Editing a nanobody against a Nocardia DNA-binding protein

The target was an AbrB/MazE/SpoVT family DNA-binding domain-containing protein from Nocardia.

Target sequence: MEIHVRPSSTLPLMSISVINDRGRVAAASTLALLKWHAHQPISFTVDGQLLVVTVSDTASKLRIDAHHHLYIPSELRSRLHIKSGDRILLVASEEHRNLVVYPPHALVTALFSQDPSVWLRL

Starting nanobody, numbered sequentially along the chain: QVQLQESGGGLVQPGGSLRLSCAASGLSNGPNNMSWYRQAPGKERELVATTSSSGSSTQYADSVKGRFTISRDNAKNTVSLQMNSLKPEDTAVYYCNLLEILEDYSVNYWGQGTQVTVSS

Predicted complex (target, then binder):
Amino acid sequence: MEIHVRPSSTLPLMSISVINDRGRVAAASTLALLKWHAHQPISFTVDGQLLVVTVSDTASKLRIDAHHHLYIPSELRSRLHIKSGDRILLVASEEHRNLVVYPPHALVTALFSQDPSVWLRL
Amino acid sequence: QVQLQESGGGLVQPGGSLRLSCAASGLSNGPNNMSWYRQAPGKERELVATTSSSGSSTQYADSVKGRFTISRDNAKNTVSLQMNSLKPEDTAVYYCNLLEILEDYSVNYWGQGTQVTVSS
Repeated sequence: MEIHVRPSSTLPLMSISVINDRGRVAAASTLALLKWHAHQPISFTVDGQLLVVTVSDTASKLRIDAHHHLYIPSELRSRLHIKSGDRILLVASEEHRNLVVYPPHALVTALFSQDPSVWLRL
Repeated sequence: QVQLQESGGGLVQPGGSLRLSCAASGLSNGPNNMSWYRQAPGKERELVATTSSSGSSTQYADSVKGRFTISRDNAKNTVSLQMNSLKPEDTAVYYCNLLEILEDYSVNYWGQGTQVTVSS
């Protein structure tokens, strides 16, 4: 049996939250790990099926709100096939200083890259 | 869906030249910046050159000024990087980047990267 040990001194924090009908998802624990504060401007990167969030020095008008929710704009929700009520995985990496958003289909794809052996039996 | 495809990387001797190209598809009609970044092993990704939608505004990293030229063809939705007088220090994976500029925020898109190796 082989134990997988990551060499990083910190593991990413993962949280599942439900996105509401205004495109907001609770992110307090992941934002706290990253030390990101309310009203910090943010920027987005689309990476395949994933959305990566970073803090931005530019004149972005999008900011972390006072309730520590992340707003995902409607155009990005449409591009990533995110619907109200979806369960969204948030992954905060202090090492990489980013927050990665997994929409449901991307999460399913990532999980089934390694099938559990019990699912391969009749 | 914005997609970026780089080409033109390879192995070259010091003092040689390469031309990188990046084809973009799925672009909106809004403003965007296109850029080249590079990442050498064990180093952070760094900006090499950037150009605006019109091509009228360009910026270069100090380490490449006078040797590299960024150019943009909006009819073909391509950005190119002409790299002359290549040095071993230019060895890196080169990434195409598009920054889509929207009213309230911006969105980055990245290509897969193309390897440039300058062997001494």

All structures and binding effects described here came from computation, and none was measured.

Round 1. The binder with Tyr105Arg, Ser106Thr and Val107Ile, all in its CDR3 loop, was predicted to underperform the starting design. Neither version could be placed reliably on the target, so contacts could not explain the difference. The edits were dropped.

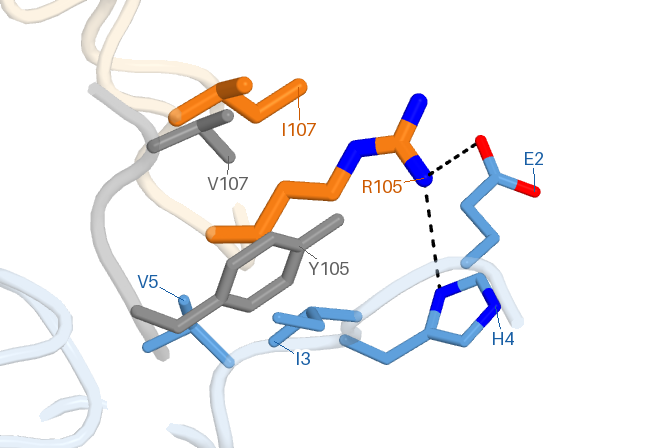
Tyr105Arg and Val107Ile near target Glu2, Ile3, His4 and Val5, with the old binder laid onto the new pose (old side chains gray, new ones orange, target residues blue). Throughout, dashed lines are the polar contacts of just the one model drawn; the text counts only contacts that most of the models share.

Round 2. Against the target, the Asn108Glu form was predicted to perform worse than the starting design. The edit put a negative charge in place of a neutral CDR3 amide, but the binding position remained uncertain and offered no explanation. Asn108 stayed.

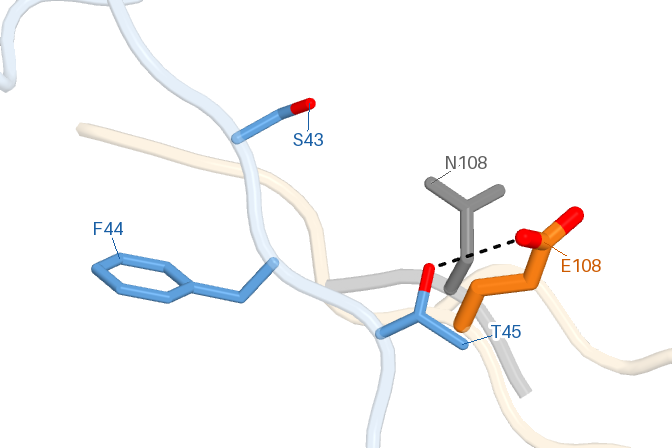
Asn108Glu beside target Ser43, Phe44 and Thr45.

Round 3. Introduced into this binder, Tyr105Gly was a large improvement for predicted binding. The nanobody now had a credible position on the target, with Gly105 just brushing target Leu62 and Pro73. Such light contact could hardly account for the gain. Glycine allows backbone angles that other residues resist, so it may have helped this version of CDR3 settle. This became the best design so far.

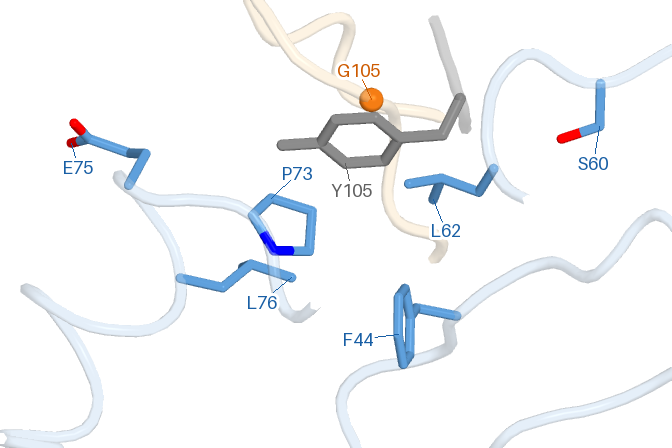
Tyr105Gly among target Phe44, Ser60, Leu62, Pro73, Glu75 and Leu76.

Round 4. The binder with Ile101Lys and Asn108Arg, both in CDR3, was predicted to outbind the best design so far. Neither residue at 101 held a steady contact. Asn108 had hydrogen-bonded to the backbone of target Phe44 and Val46 and rested against Thr45. Arg108 kept the Val46 bond and lay against target Asp47, whose negative charge suits arginine. The binder shifted, and its Ser106 paired backbone to backbone with target Phe44 and Val46, as neighboring strands do in a sheet. Binder Val107 reached target Arg79, while binder Leu102 left target Glu75 and Leu76 and binder Asp104 lost its bond to target Tyr71. Both edits were carried forward, their separate effects unknown.

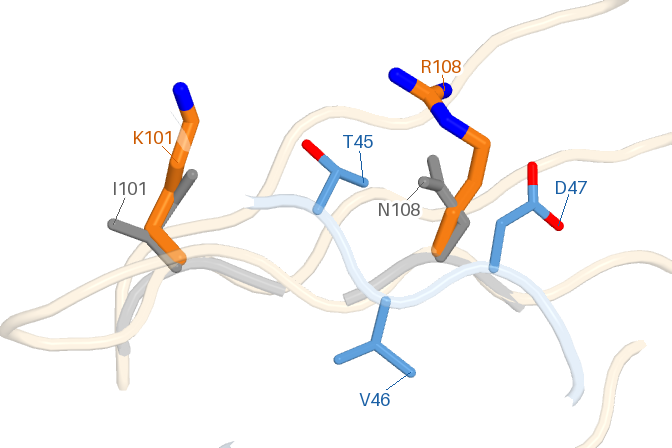
Asn108Arg and Ile101Lys with target Thr45, Val46 and Asp47, the old binder laid onto the new pose.

Round 5. Against the target, the Gly30Ile form was predicted to perform on a par with the best design so far. This CDR1 position made no lasting contact with either residue, so the added hydrophobic side chain apparently had nothing to grip. Gly30 stayed.

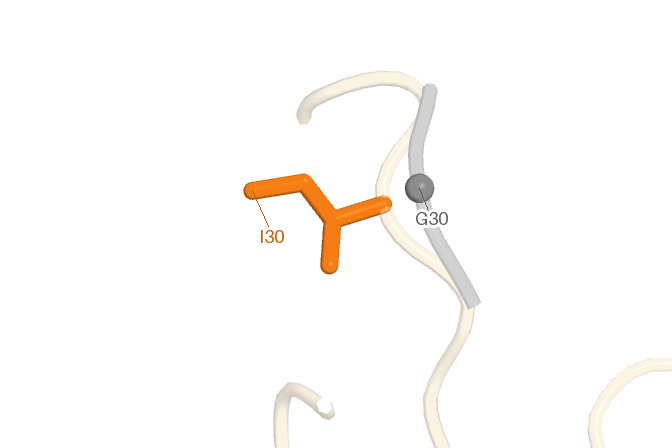
Gly30Ile, with no target residue close enough to be drawn.

Round 6. Introduced together into CDR3, Leu102Gln, Asp104Glu and Ser106Asp were a large setback for predicted binding. Binder Leu102 had leaned on target Arg79, Asp104 on target Pro73, and Ser106 had paired with the target strand. The variant could no longer be placed with confidence. Aspartate is a poor strand former and may have disturbed the pairing, but no edit was isolated, and all were discarded.

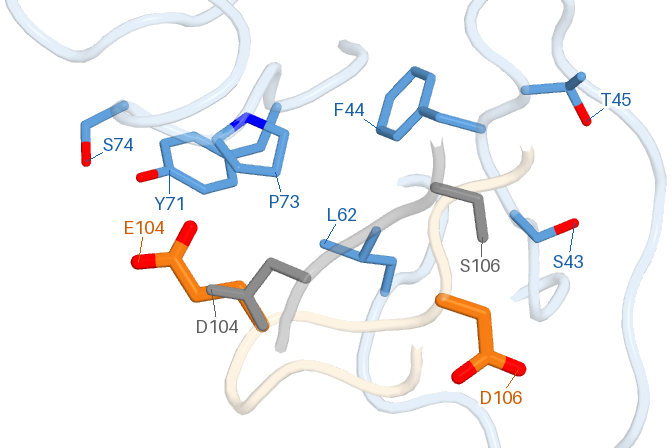
Asp104Glu and Ser106Asp near target Ser43, Phe44, Thr45, Leu62, Tyr71, Pro73 and Ser74.

Round 7. The binder with Gly105Tyr, Ser106Thr and Arg108Lys was predicted to underperform the best design so far. Where Gly105 had only grazed target Phe44 and Leu76, Tyr105 nestled against Phe44, Val46, Glu75, Leu76 and Arg79 and hydrogen-bonded to Glu75 and Arg79. Binder Thr106 and Lys108 preserved the backbone pairing and touched target Thr45. However, binder Glu100 lost a salt bridge to target Arg79, and binder Asp104 and Val107 lost their contacts with target Pro73 and Arg79, respectively. A richer set of contacts at one position did not guarantee a better design, and the edits were dropped.

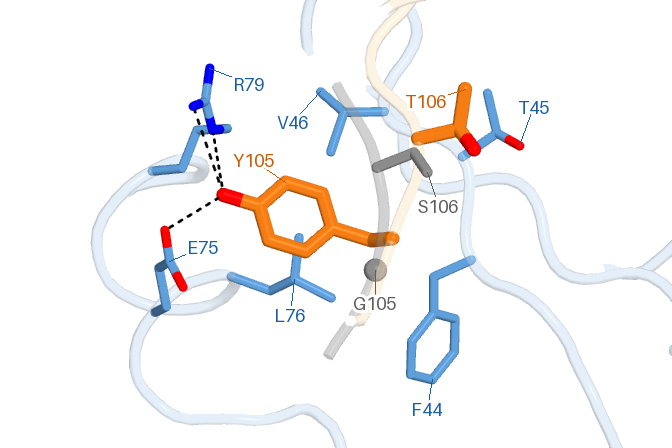
Gly105Tyr and Ser106Thr against target Phe44, Thr45, Val46, Glu75, Leu76 and Arg79.

Round 8. Against the target, the Arg108Glu form was predicted to perform far worse than the best design so far. Arg108 had bonded to the backbone of target Val46 and lain beside Asp47, whereas glutamate left the binder without a dependable position. Repulsion from target Asp47 was a likely cause, consistent with glutamate also faring badly in round 2. Arg108 stayed.

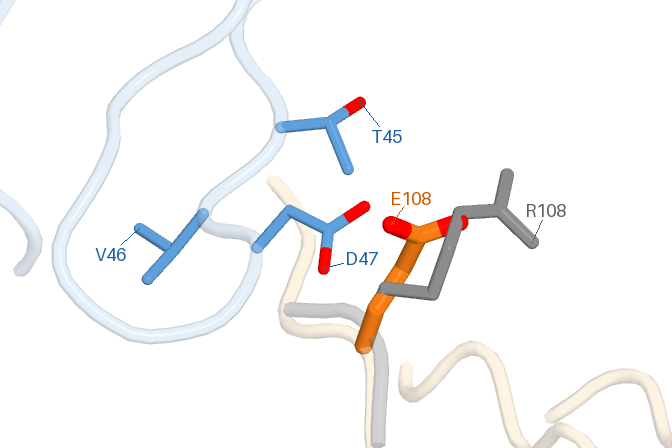
Arg108Glu by target Thr45, Val46 and Asp47, the variant laid onto the earlier design's pose.

Round 9. Introduced into CDR3, Tyr109Arg was a neutral change for predicted binding. Tyr109 had hydrogen-bonded to target Arg79, and its replacement put a positive charge near that same arginine. The salt bridge from binder Glu100 disappeared, and binder Glu44 approached the like-charged target Glu95. These changes looked unfavorable and did not explain the even result. The edit was not kept.

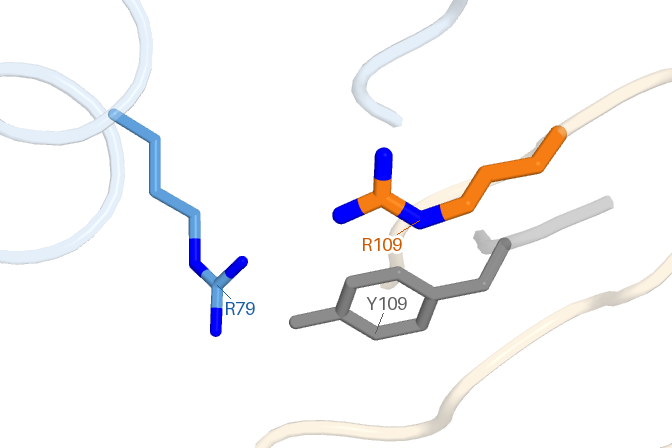
Tyr109Arg next to target Arg79.

Round 10. The binder with Ser106Gly was predicted to underperform the best design so far by a wide margin. Gly106 retained the backbone bonds to target Phe44 and Val46, but the loop rearranged. Binder Asp104 left target Pro73 to bond with Phe44 and Ser60, and binder Glu103 met target Lys61. Glycine's flexibility probably made the paired strand costlier to hold in shape, even with its bonds intact. Ser106 stayed.

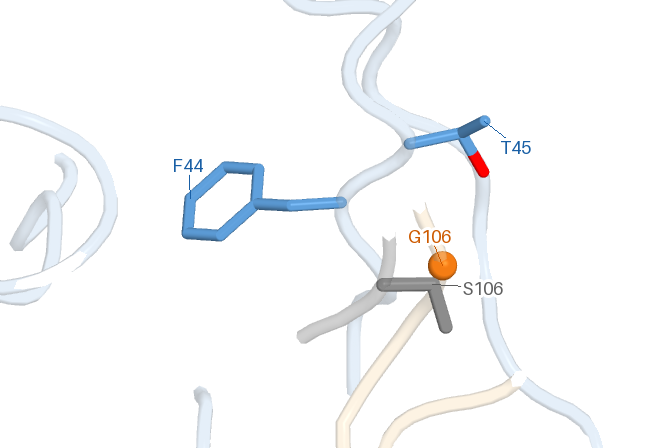
Ser106Gly alongside target Phe44 and Thr45.

Round 11. Against the target, the form with Leu102Ile, Asp104Lys and Ser106Arg was predicted to match the best design so far. Binder Ile102 still touched target Arg79, and Lys104 still touched target Pro73. Arg106 maintained the strand pairing and added a hydrogen bond to target Thr45, showing that a long side chain could fit there. Meanwhile, binder Glu103 neared the like-charged target Glu75, and the Glu100 salt bridge was lost. Gains and losses may have cancelled, and nothing was carried forward.

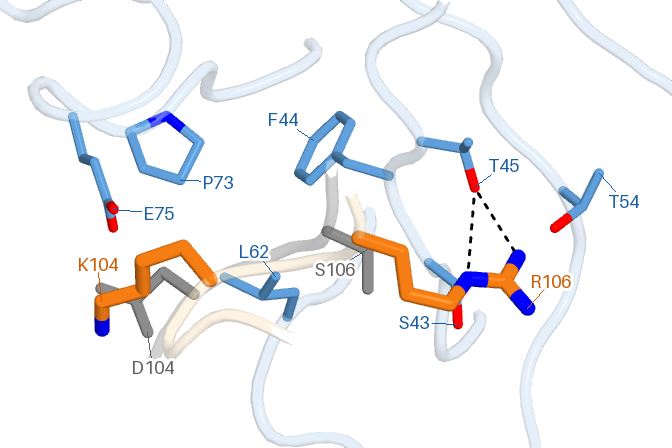
Ser106Arg and Asp104Lys with target Ser43, Phe44, Thr45, Thr54, Leu62, Pro73 and Glu75.

Round 12. Introduced together, Ser106Gly and Tyr109Trp were a setback for predicted binding. Gly106 again kept its backbone bonds, but Trp109 found no steady contact to replace the tyrosine's bond with target Arg79. The binder shifted, its Asp104 moving from target Pro73 to Phe44 and Leu62, and its Glu100 salt bridge broke. Since glycine alone had already been costly, tryptophan could not be blamed on this evidence. Both edits were dropped.

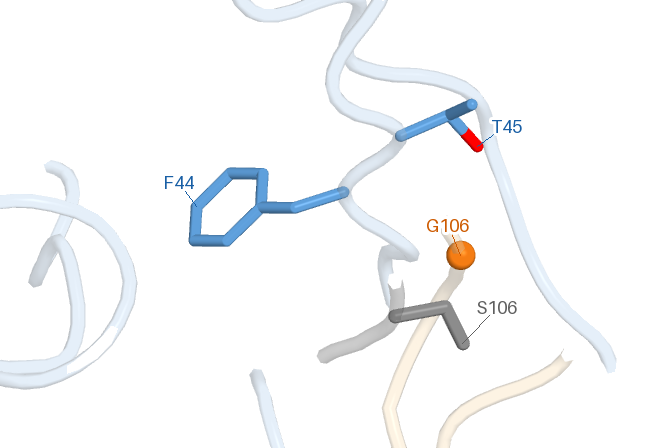
Ser106Gly near target Phe44 and Thr45.

Round 13. The binder with Gly105Pro was predicted to fall far short of the best design so far. Gly105 had lightly touched target Phe44 and Leu76, but with proline no convincing complex emerged. Proline restricts the backbone and lacks an amide hydrogen, so it may have distorted the loop just ahead of the paired strand. The edit was rejected.

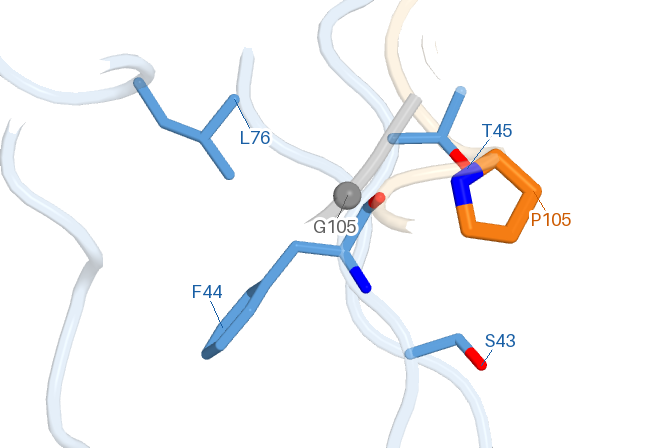
Gly105Pro near target Ser43, Phe44, Thr45 and Leu76, the variant laid onto the earlier design's pose.

Round 14. Against the target, the form with Leu99Ile, Asp104Gln and Tyr109Phe, all in CDR3, was predicted to perform on a par with the best design so far. Ile99 gave up leucine's faint touch on target Thr45, while Gln104 added target Leu62 to the Pro73 contact. Phe109, lacking a hydroxyl, lost the bond to target Arg79. Binder Arg108 formed a salt bridge with target Asp47 as binder Glu100 lost its own with Arg79. The exchanges seemed to balance, and none of the edits was kept.

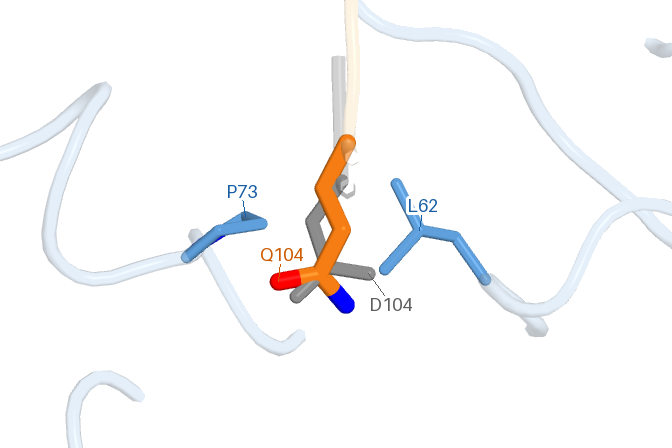
Asp104Gln against target Leu62 and Pro73.

Round 15. Introduced together, Leu102Phe and Tyr109Ile were a setback for predicted binding. Phe102 lay against target Pro73, Glu75 and Leu76, where leucine had touched Arg79. Ile109 merely grazed target Val46, with no bond to Arg79. The binder shifted, bringing its Asp104 to target Tyr71 and Ser74, but its Ser106 lost the strand pairing and its Val107 left target Arg79. The new contacts apparently could not repay those losses, and the edits were dropped.

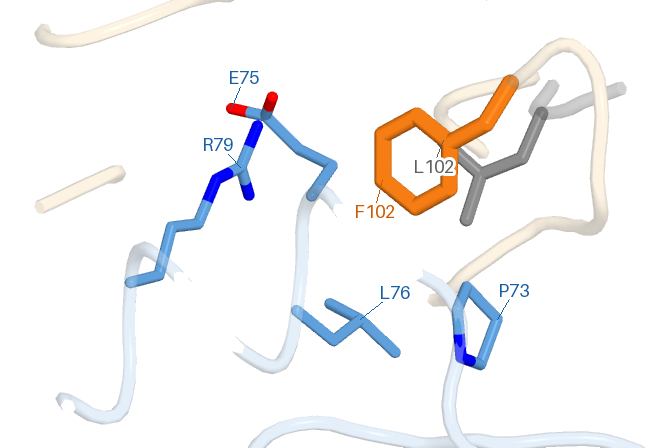
Leu102Phe with target Pro73, Glu75, Leu76 and Arg79, the old binder laid onto the new pose.

Round 16. The binder with Glu100Asn was predicted to match the best design so far. This CDR3 edit removed the salt bridge to target Arg79 and supplied no stable contact in return. The bridge therefore seemed to contribute little, as is common for charge pairs that compete with water. Glu100 stayed.

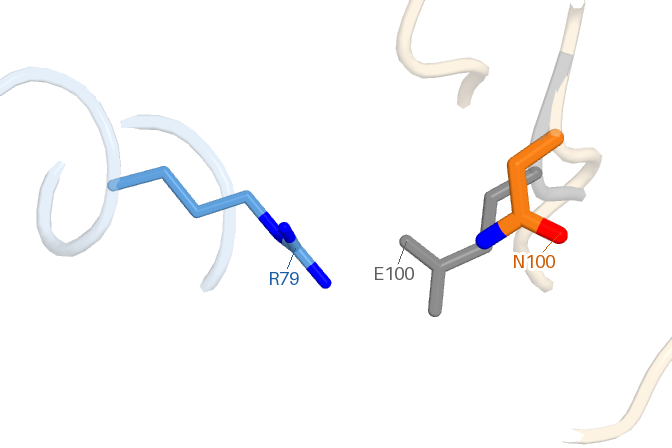
Glu100Asn near target Arg79.

Round 17. Against the target, the form with Asn33Asp, Asp104Asn and Gly105Tyr was predicted to perform better than the best design so far. Position 33, in CDR1, had no steady contact before or after. Asn104 skimmed target Leu62, where aspartate had rested on Pro73. Tyr105 replaced glycine's light touch with a ring set against target Phe44, Val46, Glu75 and Leu76, and hydrogen-bonded to Glu75 and Arg79. Binder Ser106 gained contact with target Thr45, and the Glu100 salt bridge was lost. Tyrosine suited this mixed hydrophobic and charged site, but it had also been present at the start and in round 7, so any benefit seemed to depend on the surrounding sequence. All three edits were carried forward.

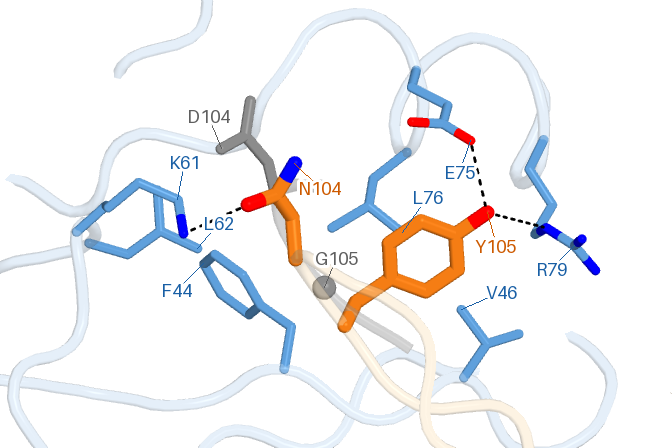
Gly105Tyr and Asp104Asn among target Phe44, Val46, Lys61, Leu62, Glu75, Leu76 and Arg79.

Round 18. Introduced together, Asn104Tyr, Ser106Asp and Arg108Asn were a large setback for predicted binding. Tyr104 traded a light touch on target Leu62 for side-chain contact and a backbone bond with Lys61. Asp106 lost the strand pairing and only brushed target Ser43 and Phe44. Asn108 took over that pairing with target Phe44 and Val46 and touched Thr45, leaving Asp47, while binder Tyr105 lost its bond to target Arg79. The strand had apparently slipped out of register, and the edits were discarded.

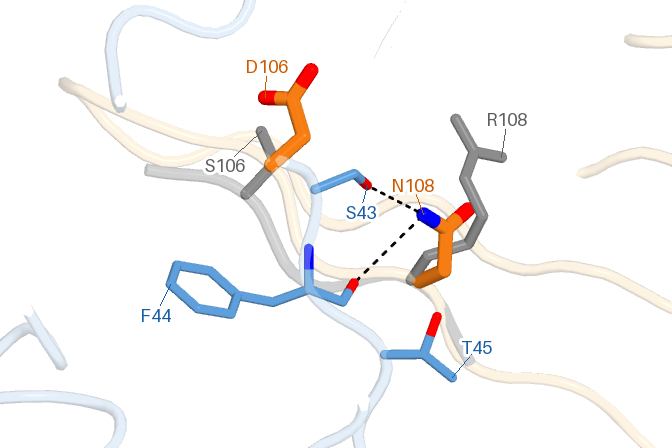
Arg108Asn and Ser106Asp by target Ser43, Phe44 and Thr45, the old binder laid onto the new pose.

The best design overall came from round 17. It differed from the start by Asn33Asp, Ile101Lys, Asp104Asn and Asn108Arg, with tyrosine restored at 105. It was predicted to bind far better than the start, through a confidently modelled interface.

Final sequence: QVQLQESGGGLVQPGGSLRLSCAASGLSNGPNDMSWYRQAPGKERELVATTSSSGSSTQYADSVKGRFTISRDNAKNTVSLQMNSLKPEDTAVYYCNLLEKLENYSVRYWGQGTQVTVSS

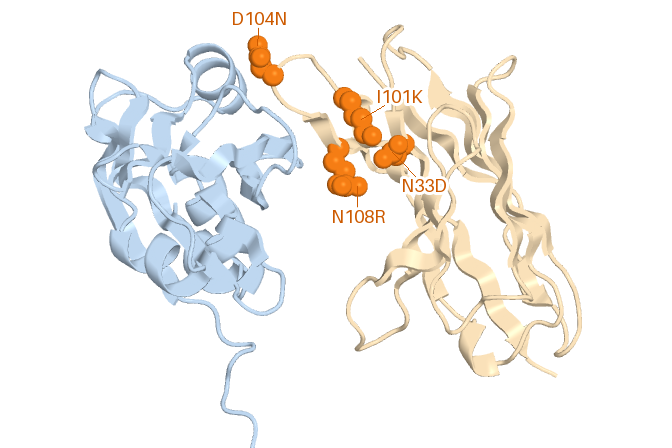
The whole final complex, with the target pale blue, the binder pale orange and side chains that differ from the start as orange spheres.

The predictions favored a CDR3 that paired with the target's Phe44 to Asp47 strand, through the backbones of binder positions 106 and 108. Serine suited 106, and arginine was tolerated there alongside other edits. Binder Val107 supplied a hydrophobic contact with target Val46. Arginine was preferred at 108, beside target Asp47, which also accepted a hydrogen bond from the binder's framework Trp110. At 105, glycine was workable, but the best design used tyrosine to bridge the target strand and the helix bearing Glu75, Leu76 and Arg79.

The predictions argued against proline at 105, glycine at 106 and glutamate at 108. Aspartate at 106 was also suspect, though never tried alone. The Glu100 salt bridge and the Tyr109 hydrogen bond appeared dispensable, while designs that gained contacts elsewhere at the expense of the strand pairing were predicted to bind worse.